Scientist: The target is a DUF1806 family protein from Paenibacillus: MKPLQKIDKKAVGLALETYQGQKAYIHAEVIPGGFLRNISVQIIQTYIAGDGPYRIALRTENEGWIRMENLTDYEIDEQGRLLIAGHDDQGRIMTAFELSLKPFLFGEEV

The starting nanobody is: QVQLQESGGGLVQPGGSLRLSCAASGTLYGGGPRGWYRQAPGKERELVASIAISRLRDYAESVEGRFTISRDNVKNTLYLQMNSLKPEDTAMYYCRDFDSDSWGQGTQVTVSS

The two are predicted to dock like this:
């Protein structure tokens, strides 16, 4: 099992760029009480900023924006999906963002 | 009200394996990030592993490479596969839903030579 890596700004930026101009699927969560599950978007432009913790943004069609803050760790999985998290000082995952070119399959054991 | 129920604990020899389950109810569509904690007698409860929405996982250094956290979003169940168990893994194991800050009742894992 590969552990999460600390965000490498260049690596994450390049991974985000692969989604520009494409339809993508998003899982996202911000505690408390906010989530998106398997939401499809047409991505126009991607951004990453900060020096740790990081923030990302996606500009979508029809003047849409998605922004995630306080990101610290990432992984690119075996299927090429971009998985990003932010942790609190107790090690809990408090933000998560998962980006894929294919739908997240409902009912998949992970 | 999120309700959590652990199962799968037991007595095992060093080097053995166990798979813990945590069934959840009272949450929307599989719920949010979750974690497994453990508490040995006389020690504070510690985070062992956590998992985000579906794939993003993290582990305490003491269990990395030996334990695997996973979840089944249809059954709304969280799992912990524990391999290469050691006596120091002996503890009561609890699952926690981070969004609701709910805890299960725990399941005992005992590793004895």
């Amino acid at each position: 099992m590969k552990p999460l890596q600390k965000i490498d700004k260049k690596a994450v930026g390049l991974a985000l760029e692969t989604y520009q101009g494409q339809k993508a699927y998003i899982h996202a969560e911000v505690i408390p009480g906010g989530f998106l599950r398997n939401i499809s978007v047409q991505i126009i432009q991607t951004y990453i900023a900060g020096d740790g913790p990081y923030r990302i943004a996606l500009r979508t069609e029809n003047e849409g924006w998605i922004r995630m803050e306080n990101l610290t760790d990432y992984e690119i999985d075996e299927q090429g999906r971009l998985l990003i998290a932010g942790h609190d000082d107790q090690g809990r995952i408090m933000t998560a963002f998962e980006l894929s070119l294919k739908p997240f399959l409902f009912g998949e054991e992970v | 009200q999120v309700q959590l129920q652990e199962s799968g604990g037991g007595l095992v020899q060093p080097g053995g394996s166990l798979r813990l389950s945590c069934a959840a109810s009272g949450t929307l569509y599989g719920g949010g990030p979750r974690g497994w904690y453990r508490q040995a007698p006389g020690k504070e409860r510690e985070l062992v592993a956590s998992i985000a929405i579906s794939r993003l996982r993290d582990y305490a250094e003491s269990v990395e490479g030996r334990f695997t956290i996973s979840r089944d979003n249809v059954k709304n169940t969280l799992y912990l596969q524990m391999n290469s168990l050691k006596p120091e893994d002996t503890a009561m194991y609890y699952c926690r839903d981070f969004d609701s800050d709910s805890w299960g009742q725990g399941t005992q894992v005992t590793v004895s030579s």

All structures and binding effects here come from computational prediction, not from experiments.

The first trial makes P33->Y + L56->I + F98->E in the binder, one substitution in each CDR. What happens?

Colleague: The predicted effect is negative. Binder P33 rests against target E29, I31 and I93, binder L56 against target L4, L83, I84 and A85, and binder F98 against target R92. The variant has no reliable pose, and any of these changes could be responsible.

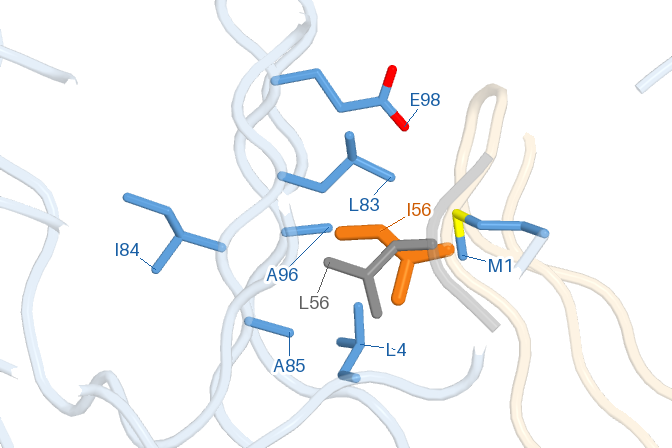
Binder L56->I near target L4, L83 and A85, with the old side chain gray, the new one orange and target residues blue. These views use one predicted model apiece and draw its polar contacts as dashes; only those that persist from model to model count as bonds in the text.

Scientist: The starting design remains the parent, the one we build on. What about G32->S + R55->P + Y59->K?

Colleague: They are predicted to impair binding. Binder R55 forms a salt bridge with target E108 and a backbone hydrogen bond to target E98. Proline lacks both the charge and a backbone NH, which may matter, though the other substitutions also alter residues at the interface.

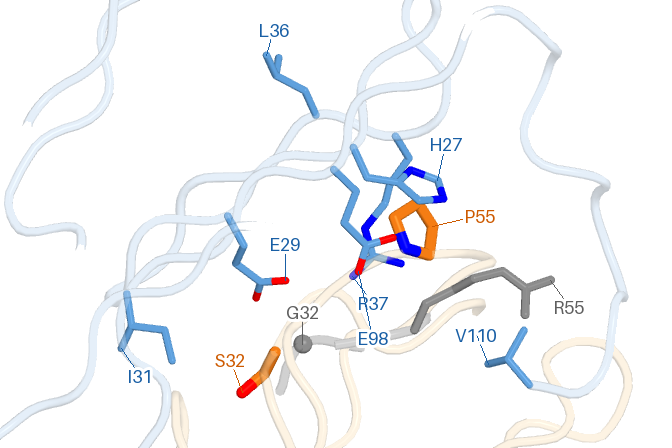
Binder R55->P and G32->S overlaid on the parent's pose, with target E29, R37 and E98.

Scientist: And L56->M alone, in CDR2?

Colleague: Its predicted effect is negative. Leucine occupies the hydrophobic patch around target L83 and A85. Methionine is also nonpolar, though more flexible; with no trustworthy pose for it, the contacts do not explain the decline.

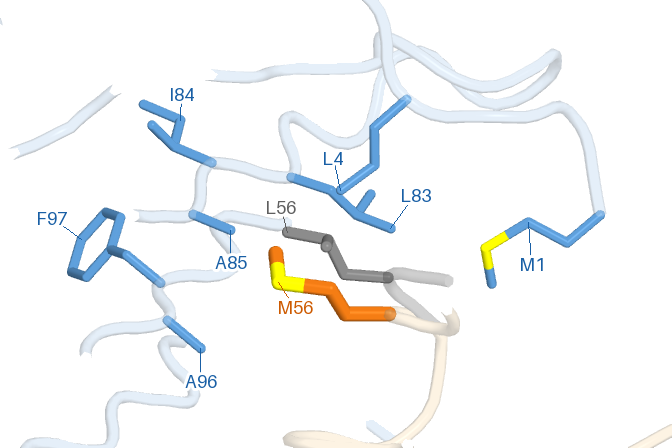
Binder L56->M among target L4, L83, I84 and A85.

Scientist: How does S50->G + I51->V + R57->T fare?

Colleague: This trial is predicted to impair binding. Binder S50 and, marginally, I51 touch target I93, while binder R57 meets target M1. All three CDR2 side chains shrink, so lost packing is plausible, but the new arrangement is uncertain.

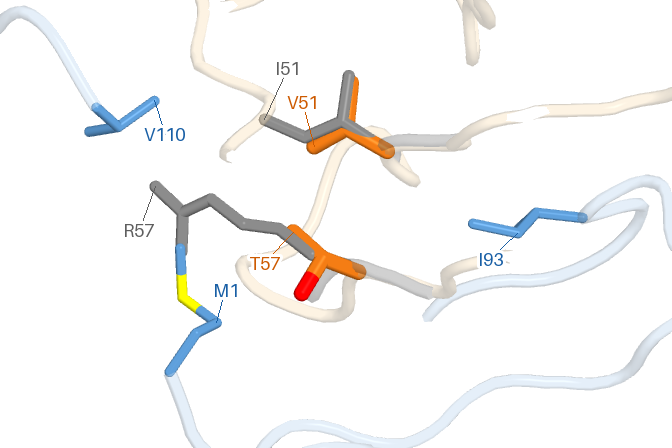
Binder R57->T and I51->V overlaid on the parent's pose, with target M1, I93 and V110.

Scientist: What does I51->T + D58->P + Y59->S do?

Colleague: The predicted effect is negative. Binder D58 hydrogen-bonds to target H87, which a proline side chain cannot do, and binder Y59 lies against target M1, which serine may not reach. Both explanations are inferred from the parent.

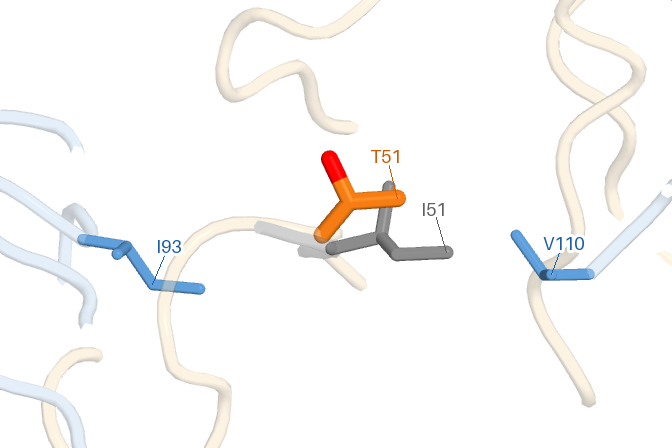
Binder I51->T overlaid on the parent's pose, near target I93 and V110.

Scientist: What about F98->E by itself, in CDR3?

Colleague: It is predicted to impair binding. The phenylalanine ring lies against target R92. Glutamate could in principle pair with that arginine, but no dependable pose emerges, suggesting that the ring's surface is worth more here than an opposite charge.

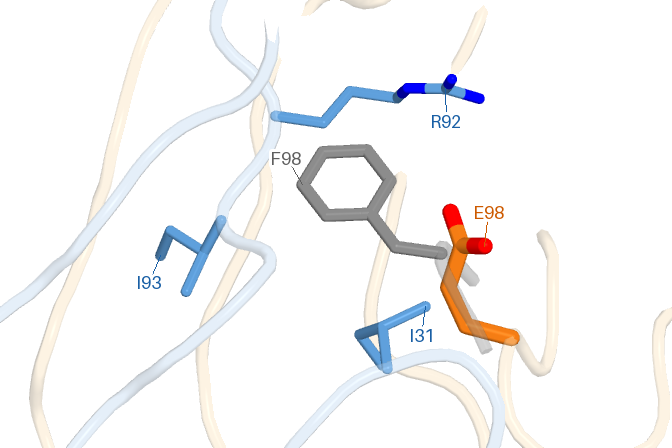
Binder F98->E beside target I31, R92 and I93.

Scientist: And L28->I + R55->Y + F98->V?

Colleague: Together they have a negative predicted effect. Binder L28 has no consistent target contact. Tyrosine cannot keep the salt bridge to target E108, and valine offers target R92 less surface, but neither loss can be singled out.

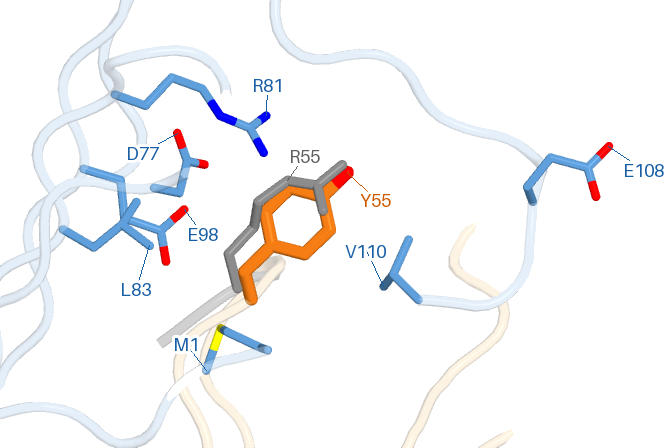
Binder R55->Y near target R81, E98 and E108.

Scientist: What comes of S50->L + I53->L?

Colleague: The pair is predicted to impair binding. Binder I53 sits against H27, E29 and R37 on the target's strands, and leucine changes its branching. Leucine at binder position 50 might crowd target I93, although the variant cannot be placed reliably.

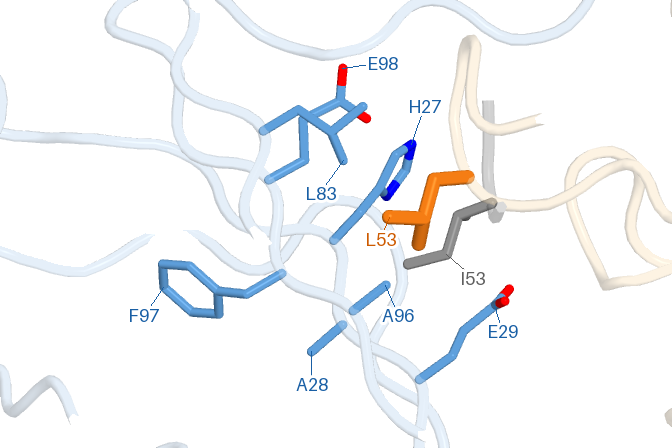
Binder I53->L near target H27, E29 and A96.

Scientist: What does I53->R do?

Colleague: The predicted effect is positive, and this becomes the parent. In place of isoleucine's packing, binder R53 makes a backbone hydrogen bond to target E29, and neighbouring binder S54 gains contact with target H27. A long polar side chain may settle CDR2 better on this polar surface. That apparently outweighs like charges meeting, binder R53 near target R37 and binder D58 near target D73, and the loss of binder P33's packing against target E29.

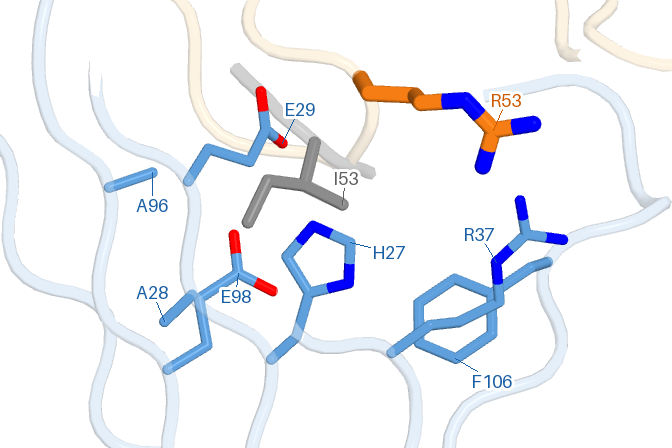
Binder I53->R with target H27, E29, R37 and F106.

Scientist: On that parent, what about I51->D + R53->S?

Colleague: The predicted effect is strongly negative. Serine gives up arginine's reach, while aspartate puts a charge near nonpolar target I93 and V110. Either could explain why no convincing pose remains.

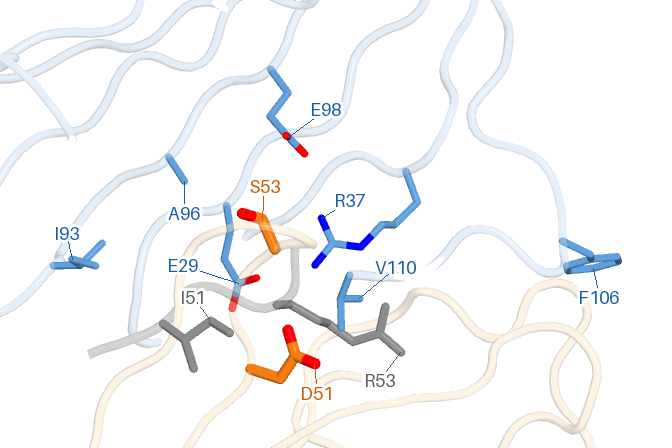
Binder R53->S and I51->D with target E29, R37, I93 and V110.

Scientist: And S50->I?

Colleague: It is predicted to impair binding. The small serine already touches target I93, so a branched side chain may not fit, however well it matches that residue's hydrophobicity. The new contacts are uncertain.

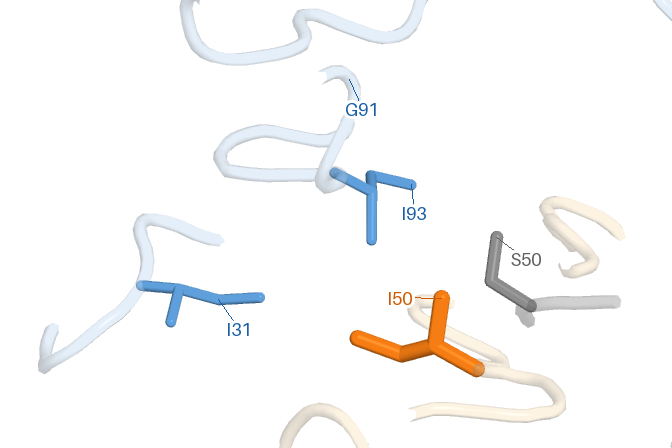
Binder S50->I near target I31, G91 and I93.

Scientist: How about G32->L, in CDR1?

Colleague: That is predicted to impair binding severely. The glycine only grazes target E29, so lost contact hardly explains it. The loop may need glycine's small size or backbone freedom.

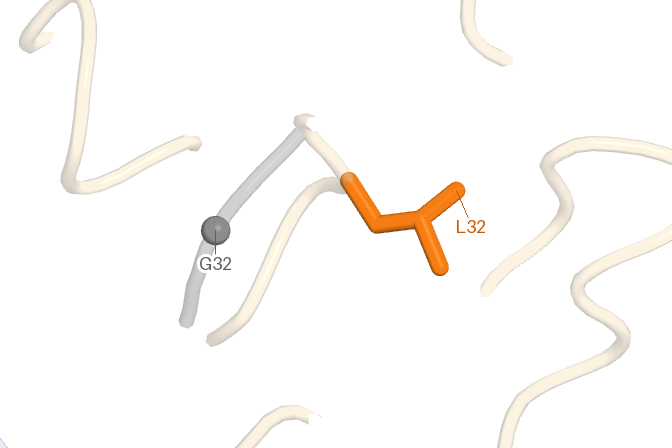
Binder G32->L overlaid on the parent's pose, with no target residue close enough to draw.

Scientist: What happens with Y29->W + P33->D + S54->F?

Colleague: The predicted effect is strongly negative. Binder S54 hydrogen-bonds to target E98, and phenylalanine replaces its hydroxyl with a bulky ring. Aspartate brings charge where binder P33 meets target I31, while binder Y29 only brushes target R37. Their shares of the damage cannot be separated.

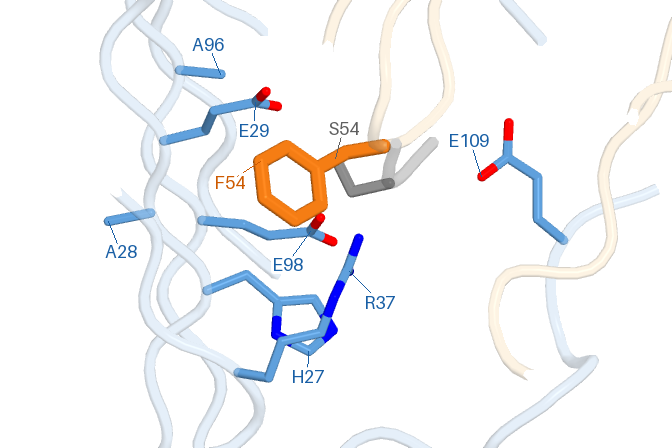
Binder S54->F near target H27, E29 and E98.

Scientist: And I51->V + S54->N?

Colleague: These are predicted to impair binding. Asparagine can form hydrogen bonds, but may be too long for serine's place by target H27 and E98. Valine trims a side chain that lightly touches target I93 and V110. No reliable pose distinguishes the two effects.

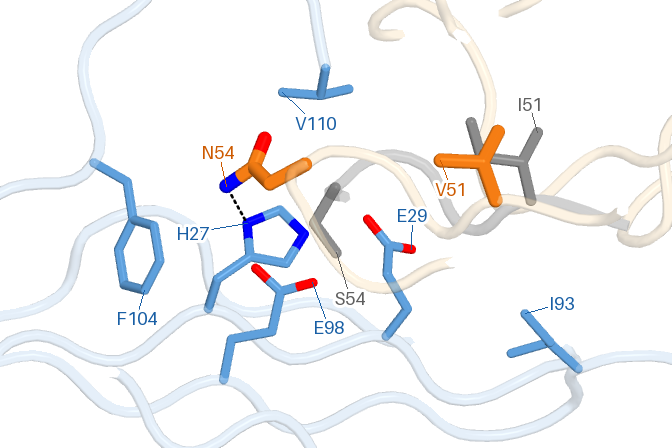
Binder S54->N and I51->V with target H27, I93 and E98.

Scientist: What about I51->F + R57->V?

Colleague: A large negative effect is predicted. Binder I51 has little target contact, so a ring there might disturb the nanobody's own packing. Valine may also lose binder R57's contact with target M1.

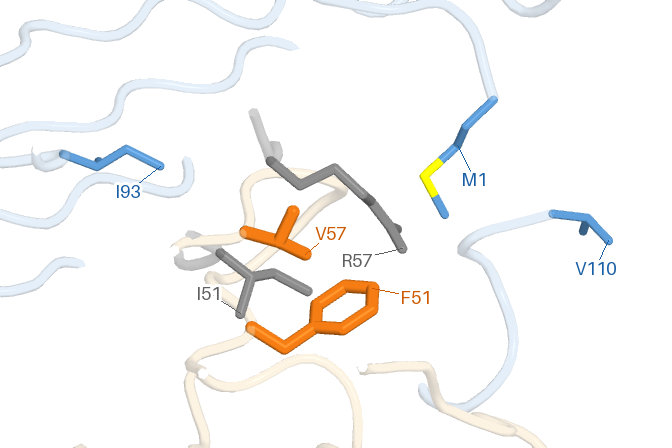
Binder R57->V and I51->F near target M1, I93 and V110.

Scientist: How does R55->G + L56->M fare?

Colleague: The pair is predicted to improve binding, and both are carried forward. Glycine only skims target M1 and V110, but removes a positive charge beside target R81. Methionine keeps leucine's contacts with target L4, L83, I84, A85, A96 and E98. Elsewhere, binder R34 gains a salt bridge to target E29 and binder S50 a hydrogen bond to target I93's backbone, while binder P33 leaves target I31. Since L56->M alone is unfavourable in the starting design, relief of repulsion or a freer loop may be what helps, but the parents differ and glycine is not tried alone.

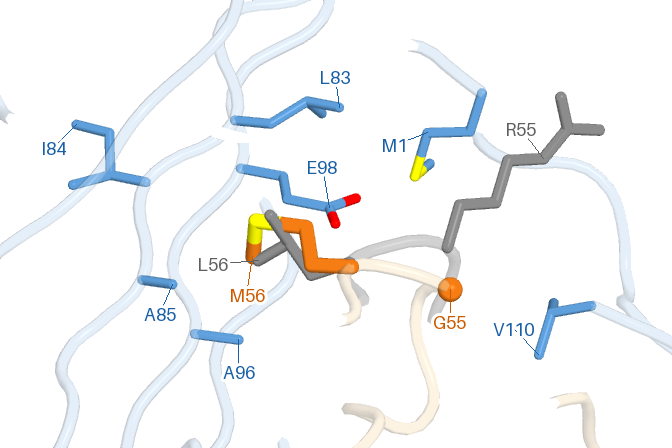
Binder L56->M and R55->G with target M1, L83, A85 and V110.

Scientist: From there, what does L28->G + G30->N + P33->I do in CDR1?

Colleague: The predicted effect is positive, giving a new parent. Where proline has no lasting contact, binder I33 nestles against target E29, I31, I93 and M94 and makes a backbone hydrogen bond to that E29. Binder N30 turns a faint touch on target F35 into packing and adds a backbone hydrogen bond to target R37. Binder position 28 still has no stable partner. Binder R34 loses its salt bridge, but binder R53 shifts from target F35 onto R37 and F106. Fuller coverage of the strands probably helps, though no single substitution can take the credit.

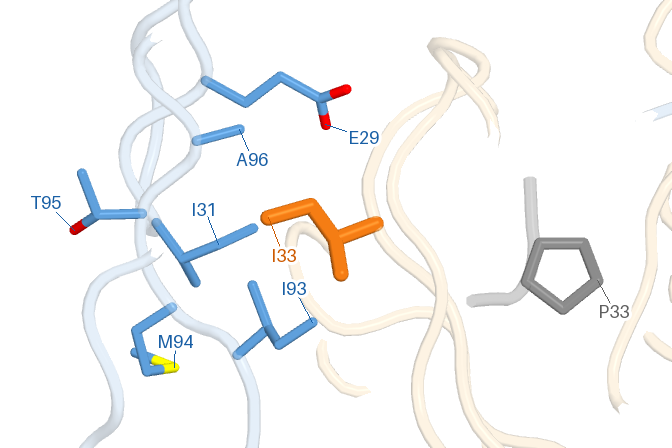
Binder P33->I, with the old binder overlaid on the new pose, near target E29, I31, I93 and M94.

Scientist: What about S54->R on this parent?

Colleague: It is predicted to impair binding. Serine hydrogen-bonds to target E98 and has a backbone hydrogen bond with target R81. Arginine gains salt bridges to target E98 and E108, but approaches the positive R81. Binder N30 also loses its bond to target R37, and binder R53 and R57 lose target F106 and M1 respectively. Accommodating the larger residue seems to cost more than the bridges return.

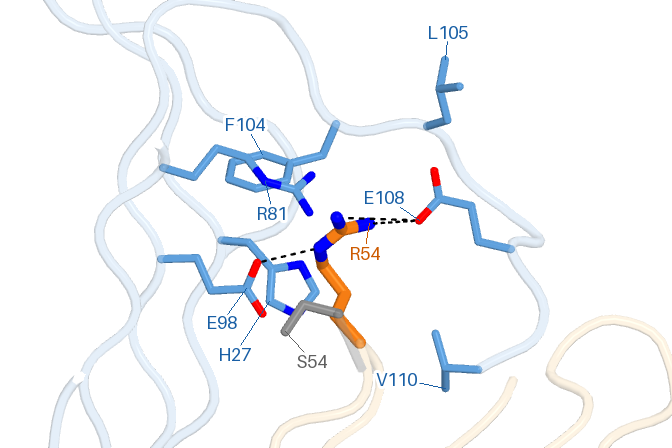
Binder S54->R among target H27, R81, E98 and E108.

Scientist: And R53->N?

Colleague: The predicted effect is strongly negative. Arginine lies against target H27, R37 and F106. Asparagine keeps H27 and trades the like-charge approach to R37 for a hydrogen bond, but no longer packs against F106. Binder N30's bond to target R37 and binder R57's contact with target M1 also disappear. Arginine's reach appears to matter more than its repulsion.

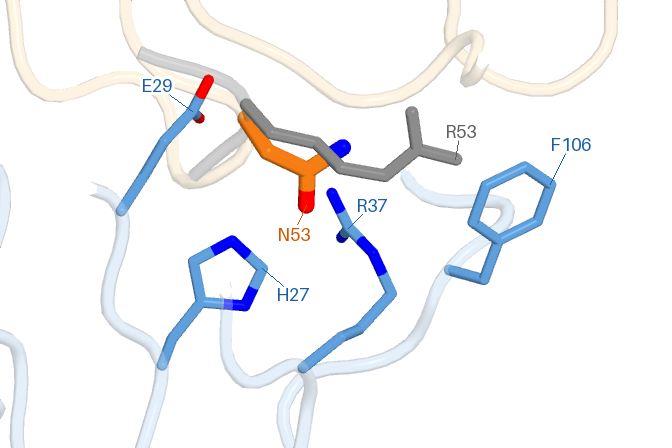
Binder R53->N with target H27, E29, R37 and F106.

Scientist: Which design is best overall?

Colleague: The one carrying L28->G + G30->N + P33->I + I53->R + R55->G + L56->M. Together these are predicted to improve binding greatly over the start, with moderate confidence in the modelled interface.

Its sequence is: QVQLQESGGGLVQPGGSLRLSCAASGTGYNGGIRGWYRQAPGKERELVASIARSGMRDYAESVEGRFTISRDNVKNTLYLQMNSLKPEDTAMYYCRDFDSDSWGQGTQVTVSS

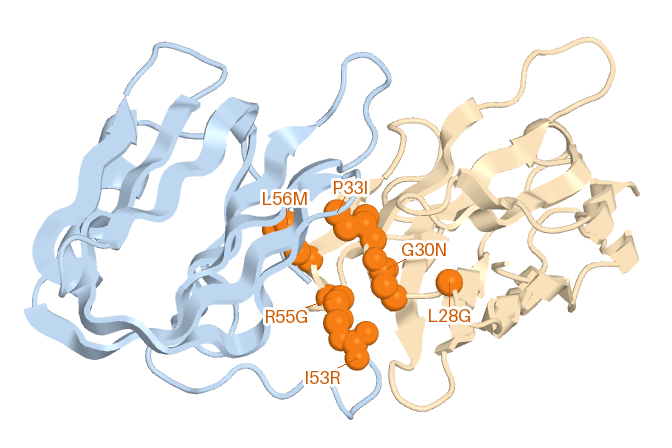
The whole final complex, with the target pale blue, the binder pale orange and side chains that differ from the start as orange spheres.

Scientist: What does this target want from a binder?

Colleague: The predictions favor a CDR2 fitted closely to the target's strands. That means a long arginine at binder position 53 against target H27, R37 and F106, small serines at binder 50 and 54 bonding to target I93 and E98, and binder D58 bonding to target H87. Binder 56 supplies a nonpolar side chain for the patch around target L83, with methionine favored only in the trial that adds glycine at 55.

In CDR1, they favor binder N30 by target F35 and R37 and binder I33 by target I31 and I93, introduced together with binder G28. In CDR3, they favor keeping binder F98's ring against target R92.

They argue against bulk at binder 32, 50 and 54, short replacements for binder R53, and choosing a charged residue merely because an opposite charge lies nearby.